User: The target is a BON domain-containing protein from Sinorhizobium.

Target sequence: MSDTSNIFHVFPKKTKKRSEEPDIETAVTQALSSTGALDASYVFVTADGAEVTLAGWVHTRREIATAIDIACSVSGVRAVRNELSLD

Starting nanobody, numbered sequentially rather than by an antibody scheme: DVQLVESGGGLVQPGGSLRLSCAASGDIRSFDILGWYRQAPGKQRELVATIARGDSISYADSVKGRFTISRDNAKNTVYLQMNSLRPEDTAVYYCNAQKPPTPNIIILYWGQGTLVTVSS

Modelled complex:
């Protein structure tokens, strides 16, 4: 796996002034991309209601644990499904 | 289903102490991880402390030495003793419980939160 440009859909623009409740999928995606604690380039987030699935690839097992911890911290998430693989 | 209810928040001066409690409606021994998170205005919710089923405890670096997590299984209650409080500890504190029914799925339960304000 090679490093690629940011493929998250979360930050095409940085213009939100008012607080709006983003859906859970967007909120988790934003949290993962803003952390700096992992390379989220190949991490894909989907949500079904309050259940979030993390899929794709990261570099280390610590990055898997970090991604799960971040998803668990997002308001409204009630379950996290880990489908991440090591690169 | 499990309900978590936090209590013990309030206004306290810097250097003061508070003890937060989290009462669970179900058996807290059924969870793999119990913990406390906090969210300050304008910030992401962050982990403060966890206690695992085997009594392994973890703290955020910012609270080590000042906060102590504990549990009383008979009372179905998790505690956070907060000492030497600082203004940067001001936040809503949330109780959290995690139950992994399988290795790749984590089920989360959250309380409604209790406000801690540290101000002179």
């Amino acid at each position: 796996m090679s490093d690629t440009s940011n493929i998250f859909h979360v930050f095409p623009k940085k213009t939100k002034k008012r607080s709006e409740e983003p859906d859970i999928e967007t909120a988790v995606t934003q949290a993962l991309s803003s952390t700096g604690a992992l390379d989220a380039s190949y991490v894909f987030v989907t949500a079904d209601g309050a259940e979030v699935t993390l899929a794709g690839w990261v570099h280390t097992r610590r990055e898997i644990a970090t991604a799960i911890d971040i998803a668990c911290s997002v308001s409204g998430v009630r379950a996290v499904r880990n489908e991440l693989s090591l690169d | 289903d499990v309900q978590l209810v936090e209590s013990g928040g309030g206004l306290v001066q810097p250097g003061g102490s508070l003890r937060l409690s989290c009462a669970a409606s179900g058996d807290i021994r059924s969870f793999d991880i119990l913990g406390w998170y906090r969210q300050a205005p304008g910030k992401q919710r962050e982990l403060v402390a966890t206690i695992a089923r085997g009594d392994s405890i973890s703290y955020a670096d910012s609270v080590k030495g000042r906060f102590t997590i504990s549990r009383d299984n008979a009372k179905n209650t998790v505690y956070l003793q907060m000492n030497s409080l600082r203004p940067e500890d001001t936040a809503v504190y949330y109780c959290n419980a995690q139950k992994p029914p399988t290795p790749n799925i984590i089920i989360l339960y959250w309380g409604q939160g209790t406000l801690v304000t540290v101000s002179s």

Advisor: Every structure and binding outcome here is a computed prediction, not a measurement.

User: The first variant puts N104H and L108K into the binder's CDR3 loop. If it were made, would it lose grip on the target?

Advisor: Yes, its grip is predicted to loosen. Neither it nor the starting design can be placed reliably on the target, so no contacts explain why. The starting design remains the reference, the best so far, on which each new variant is built.

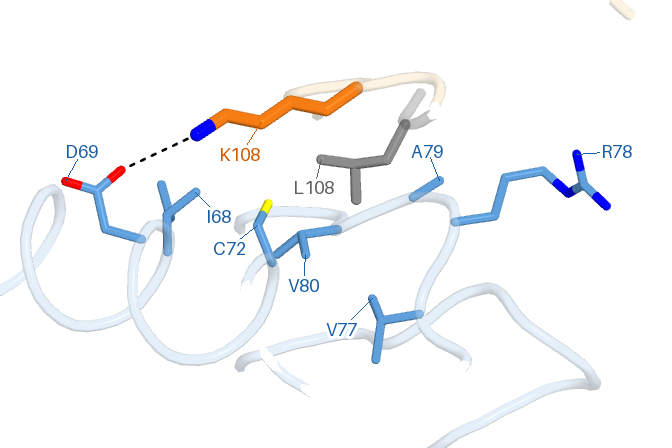
Binder L108K near target C72, V77 and R78, with the old side chain gray, the new one orange and target residues blue. Only one of the repeated predictions is pictured each time, with dashes for its possible hydrogen bonds; a bond that most other predictions lack is treated as absent in the text.

User: Say what I106N and I107L, also in CDR3, do to the interaction.

Advisor: They loosen the predicted interaction and are dropped. Position 106 becomes polar and 107 changes its branching, but without a dependable complex the cause is unclear.

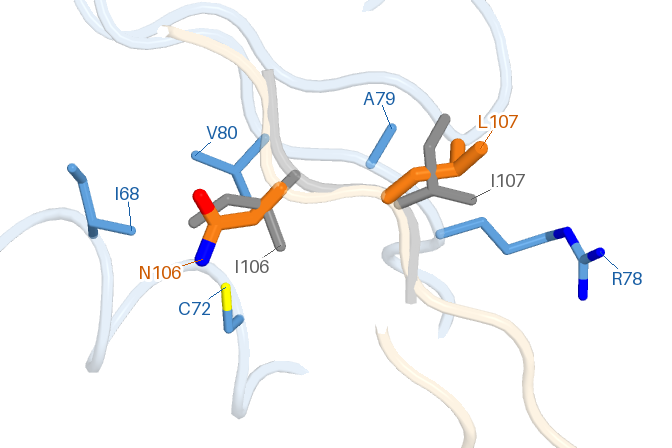
Binder I106N and I107L near target I68, R78, A79 and V80.

User: Do G54D in CDR2 and Q98R in CDR3 leave binding intact?

Advisor: Yes, and they are predicted to improve it. The binder now has a defined placement, with R98 forming a salt bridge to target D69 and resting against C72, both in a helix. Binder D54 makes no lasting contact, so the charge pair is the likelier cause, though the mutations are not tested separately. This variant becomes the reference.

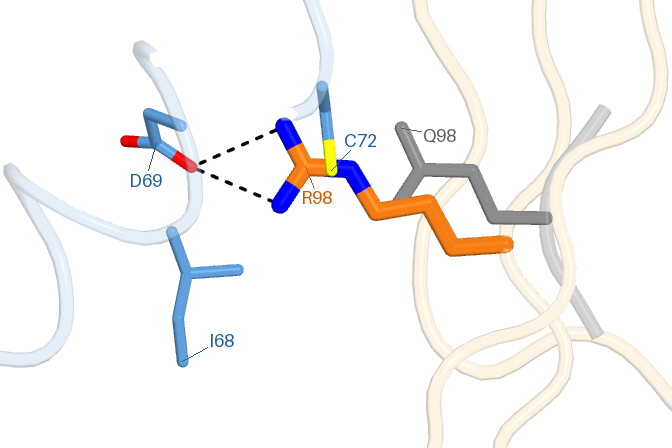
Binder Q98R beside target I68, D69 and C72.

User: R98I replaces that arginine, and I107W replaces a residue that only grazes target R78 and A79. Would this variant lose grip?

Advisor: Yes, its modelled grip loosens sharply, and its placement becomes uncertain. Isoleucine cannot pair with the charge of target D69, a plausible cause, though the bulky tryptophan may contribute. The reference stays.

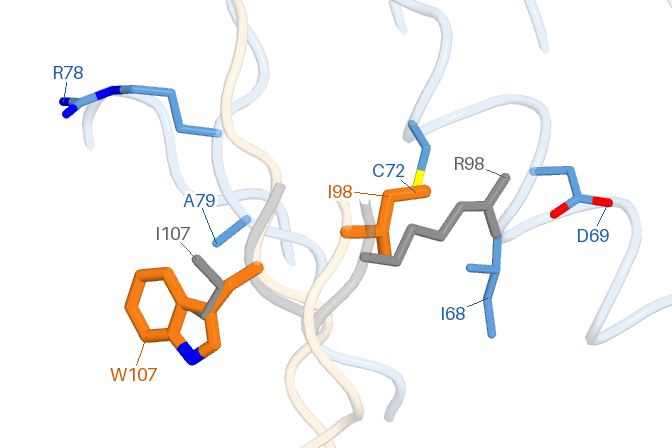
Binder R98I and I107W near target D69, C72, R78 and A79.

User: Binder I106 lies against target I68, and L108 against C72, V77 and R78. Their backbones hydrogen-bond to those of target V80 and R78, respectively. What do I106L and L108N do to the interaction?

Advisor: They are predicted to loosen it greatly, and neither is kept. No reliable complex emerges. The shorter, polar asparagine probably covers leucine's largely nonpolar patch poorly, and the altered shape at 106 may matter too.

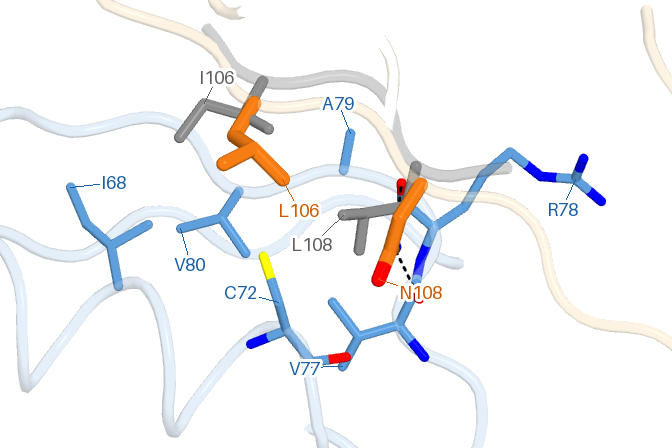
Binder I106L and L108N near target I68, C72, V77 and V80.

User: R98W and L108W put tryptophan at two binder positions touching target C72. Is binding left intact?

Advisor: No, predicted binding is badly impaired, with no trustworthy placement. The charge that pairs with target D69 is gone, and two large rings may crowd the same spot. The reference is unchanged.

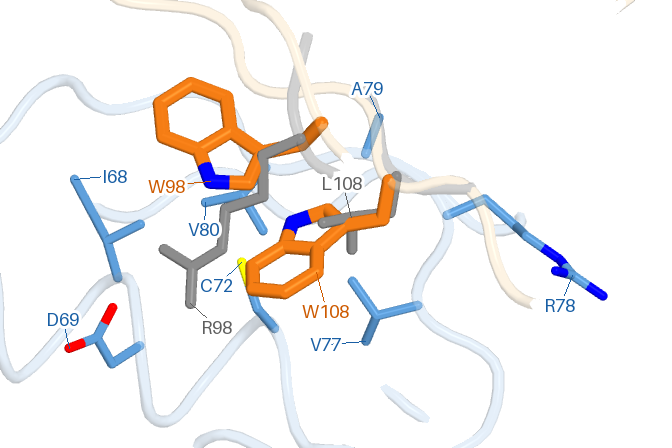
Binder R98W and L108W, overlaid on the reference's pose, near target D69, C72 and R78.

User: If I106D and L108M were made, changing the side chains against target I68 and the C72 patch, would the binder lose grip?

Advisor: Yes, a much looser grip is expected, so both are discarded. The binding geometry is unresolved, but holding a charged aspartate against nonpolar target I68 would probably be costly. Methionine's share is unknown.

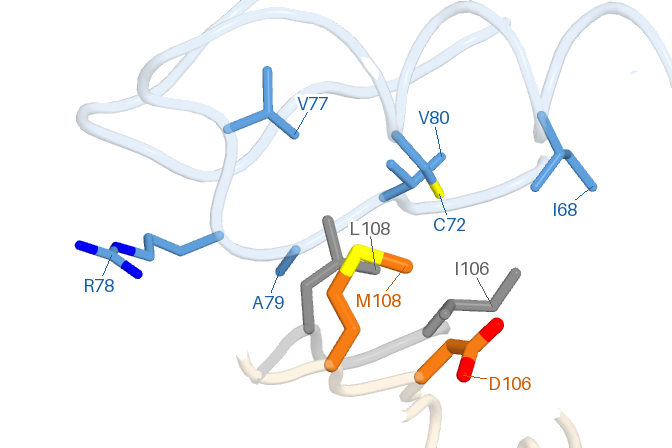
Binder I106D and L108M, overlaid on the reference's pose, near target I68, C72 and V77.

User: Binder I105 leans on target R81. Say what I105L does together with L108W at the C72 patch.

Advisor: The pair loosens the computed interaction, and the reference stands. Placement is again uncertain. Both variants containing W108 fare worse, which hints at limited room, but each carries a second mutation.

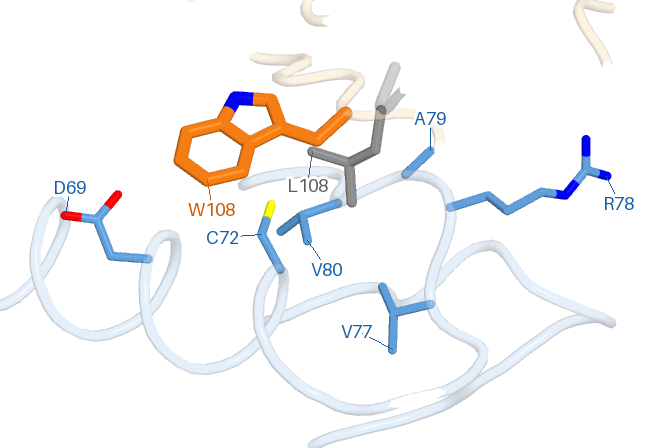
Binder L108W near target C72, V77 and R78.

User: Do I105Y and I106S, at the positions touching target R81 and I68, leave binding intact?

Advisor: No, they impair predicted binding and are not carried forward. There are no dependable contacts to inspect, though small, polar serine would presumably cover less of target I68.

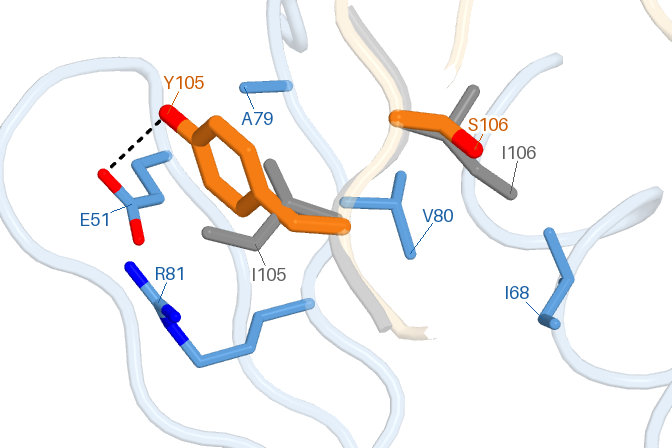
Binder I105Y and I106S near target E51, I68, V80 and R81.

User: I57L and S58N change CDR2 residues that have no consistent contact with the target. Would this variant lose grip?

Advisor: No, its predicted grip tightens greatly, making it the new reference. Neither new residue holds a steady contact. Elsewhere, binder framework residue R45 now meets target S75, and binder N104 gains a hydrogen bond to the backbone of target N82. The effect may be indirect, since contacts at the mutated positions do not explain it.

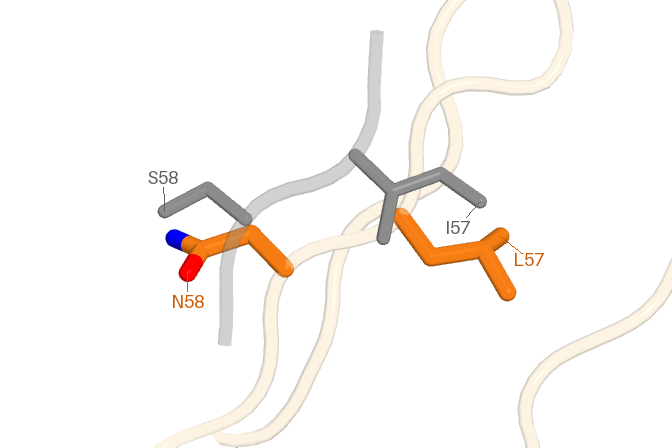
Binder I57L and S58N, with no target residue near enough to draw.

User: Binder R98 pairs with target D69 and touches C72, while N104 bonds to the backbone of target N82. What do R98F and N104S do to the interaction?

Advisor: They loosen it severely in the prediction, leaving no clear placement, and both are dropped. Losing the salt bridge is a likely reason, as with the earlier replacements of R98, though this variant alone cannot clear the serine.

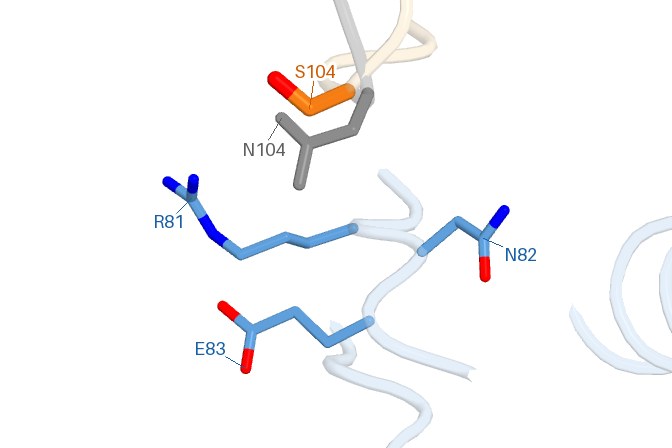
Binder N104S, overlaid on the reference's pose, near target R81, N82 and E83.

User: Binder I107 brushes target R78 and A79, while L108 nestles among C72, V77, R78 and A79. Do I107L and L108Q leave binding intact?

Advisor: No, modelled binding is impaired, so the reference holds. L107 makes the same glancing contact. Q108 keeps the backbone bond to target R78 and adds hydrogen bonds to the backbones of C72 and V77, but loses packing with V77 and A79. Binder R45 also leaves target S75. The new polar bonds apparently do not repay the lost nonpolar fit.

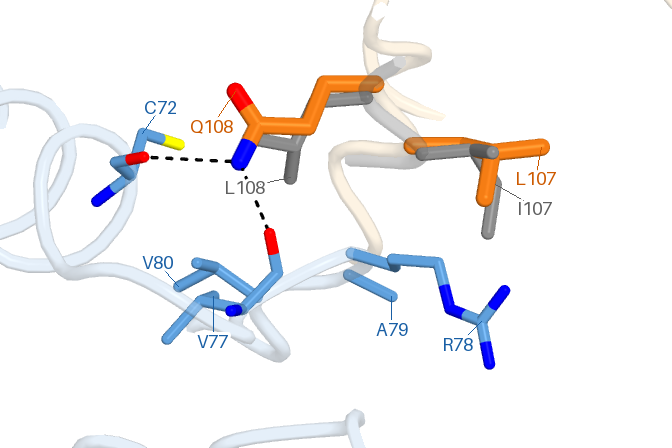
Binder I107L and L108Q beside target C72, V77, R78 and A79.

User: I33T changes a CDR1 residue with no stable contact, and I106Y changes the one against target I68. Would the binder lose grip?

Advisor: No, its grip is predicted to become far tighter, and this is now the reference. Y106 keeps the contact with target I68 and the backbone bond to V80, while T33 just reaches target D69. The binder's framework joins in: Y37 hydrogen-bonds to the backbone of target D69 and touches C72, and L47 settles against D69, although R45 loses target S75. The pair may seat the binder better along the helix, but neither mutation can take sole credit.

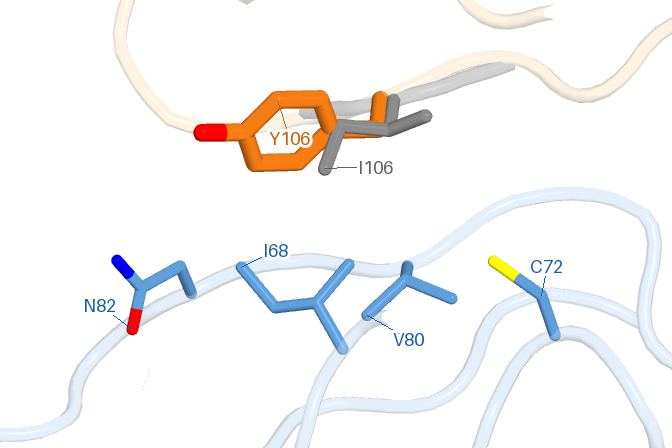
Binder I106Y beside target I68, C72, V80 and N82.

User: In this reference, the backbone of binder L57 hydrogen-bonds to target R62, and L108 still covers target C72, V77 and R78. Say what L57R and L108F do.

Advisor: They greatly loosen the predicted interaction and are set aside. R57 loses the bond to target R62. F108 keeps its backbone bond, but its ring lies against target C72, A79 and V80. Binder W110 gains contact with C72, while binder L47 and T50 let go of D69. The larger ring may shift the binder, and R57 may be repelled by target R62.

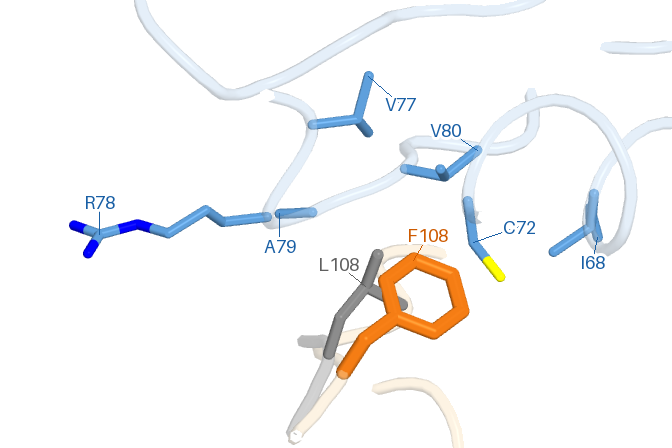
Binder L108F beside target C72, V77, A79 and V80.

User: Binder R98 now touches target I68 as well as C72 and D69, and N104 hydrogen-bonds to target R81 and N82. Do R98M and N104D leave binding intact?

Advisor: No, they are expected to impair it heavily, and the reference stays. The complex is no longer well defined. Methionine is long but uncharged, again pointing to the salt bridge, and any attraction between D104 and target R81 seems unable to compensate.

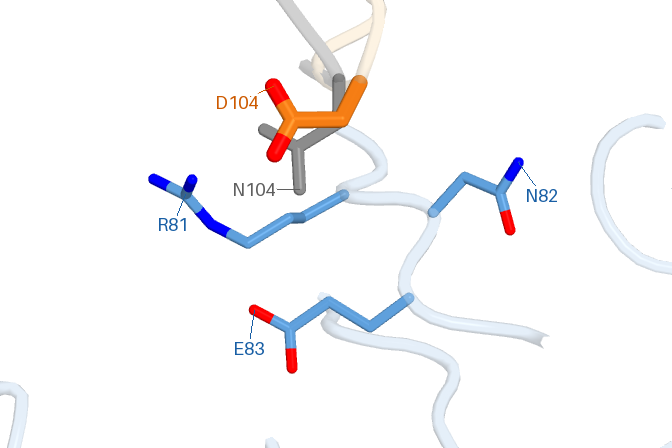
Binder N104D near target R81, N82 and E83.

User: L57T alters the residue bonded to target R62, and Y106I restores isoleucine against target I68. Would this variant lose grip?

Advisor: Yes, its computed grip loosens greatly, so neither is kept. T57 loses the R62 bond. I106 retains its contacts with target I68 and V80, yet binder Y37 and L47 come away from the helix. Those framework contacts arrive with tyrosine and leave with it, suggesting that it supports them, although L57T clouds the comparison.

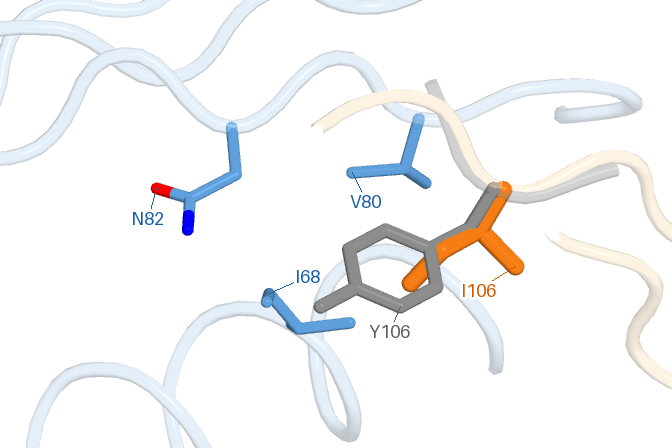
Binder Y106I beside target I68, V80 and N82.

User: What do I105G and Y106N, replacing the side chains against target R81 and I68, do to the interaction?

Advisor: They loosen it drastically in the model, with no credible placement, and the reference remains. Both remove nonpolar surface, and glycine may make this stretch too flexible to pair well with the target's strand.

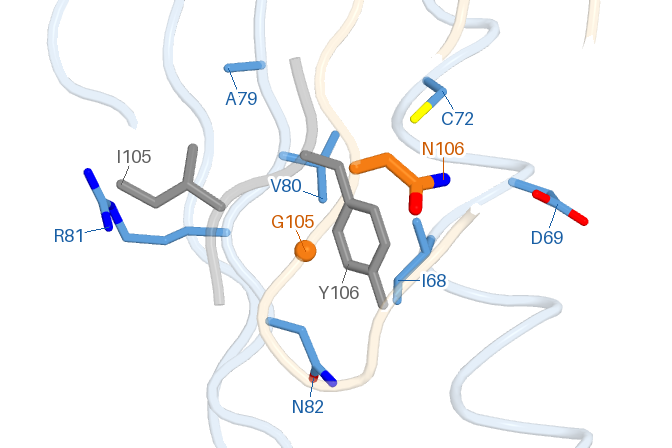
Binder I105G and Y106N near target I68, V80 and R81.

User: L57W changes the residue bonded to target R62, and N104S the one bonded to target R81 and N82. Do they leave binding intact?

Advisor: Yes, predicted binding is essentially untouched. W57 keeps the backbone bond to R62. S104 still bonds to R81 and pairs backbones with N82, losing only the side-chain bond to N82. Reliance on backbone atoms may explain the tolerance, which also suggests that R98F causes the earlier loss when paired with N104S. With no clear gain, the reference is retained.

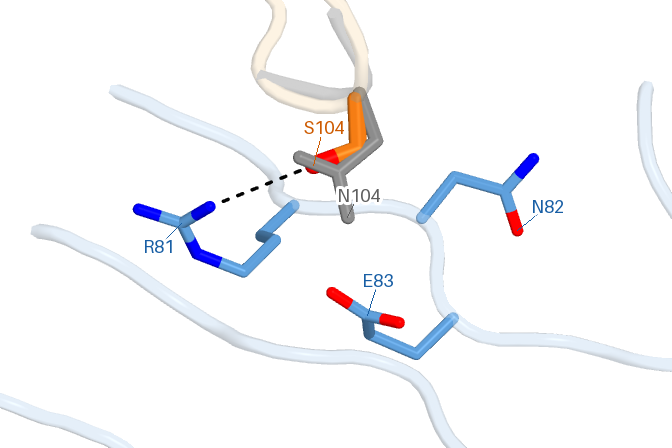
Binder N104S beside target R81, N82 and E83.

User: Which design is best overall?

Advisor: The one carrying I33T, G54D, I57L, S58N, Q98R and I106Y. It is predicted to bind far better than the start, with a confidently modelled interface.

Its sequence: DVQLVESGGGLVQPGGSLRLSCAASGDIRSFDTLGWYRQAPGKQRELVATIARDDSLNYADSVKGRFTISRDNAKNTVYLQMNSLRPEDTAVYYCNARKPPTPNIYILYWGQGTLVTVSS

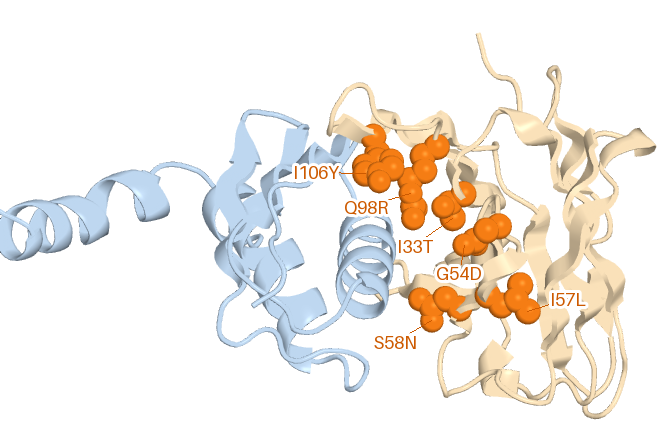
The whole final complex, with the target pale blue, the binder pale orange and side chains that differ from the start as orange spheres.

User: What does this target want from a binder?

Advisor: The predictions favor holding its helix and the neighboring strand together, though paired mutations make each position's preference an inference. At the helix, they favor arginine at binder 98, pairing with target D69 and lying along I68 and C72. Binder Y37, L47, T50 and N58 also gather around D69, while binder R45 bonds to the backbone of target S73, and the backbone of binder L57 to target R62.

Along the strand and its adjoining loop, binder 104, 106 and 108 pair backbones with target N82, V80 and R78. The favored side chains are asparagine or serine at 104, isoleucine at 105 against target R81, tyrosine at 106 over target I68, and leucine at 108 on target C72 and V77. Leucine or tryptophan suits binder 57, whereas variants with arginine or threonine there fare much worse.

The predictions argue against removing the charge at 98, putting a small polar or acidic residue at 106, or trading L108 for a polar or bulky aromatic side chain.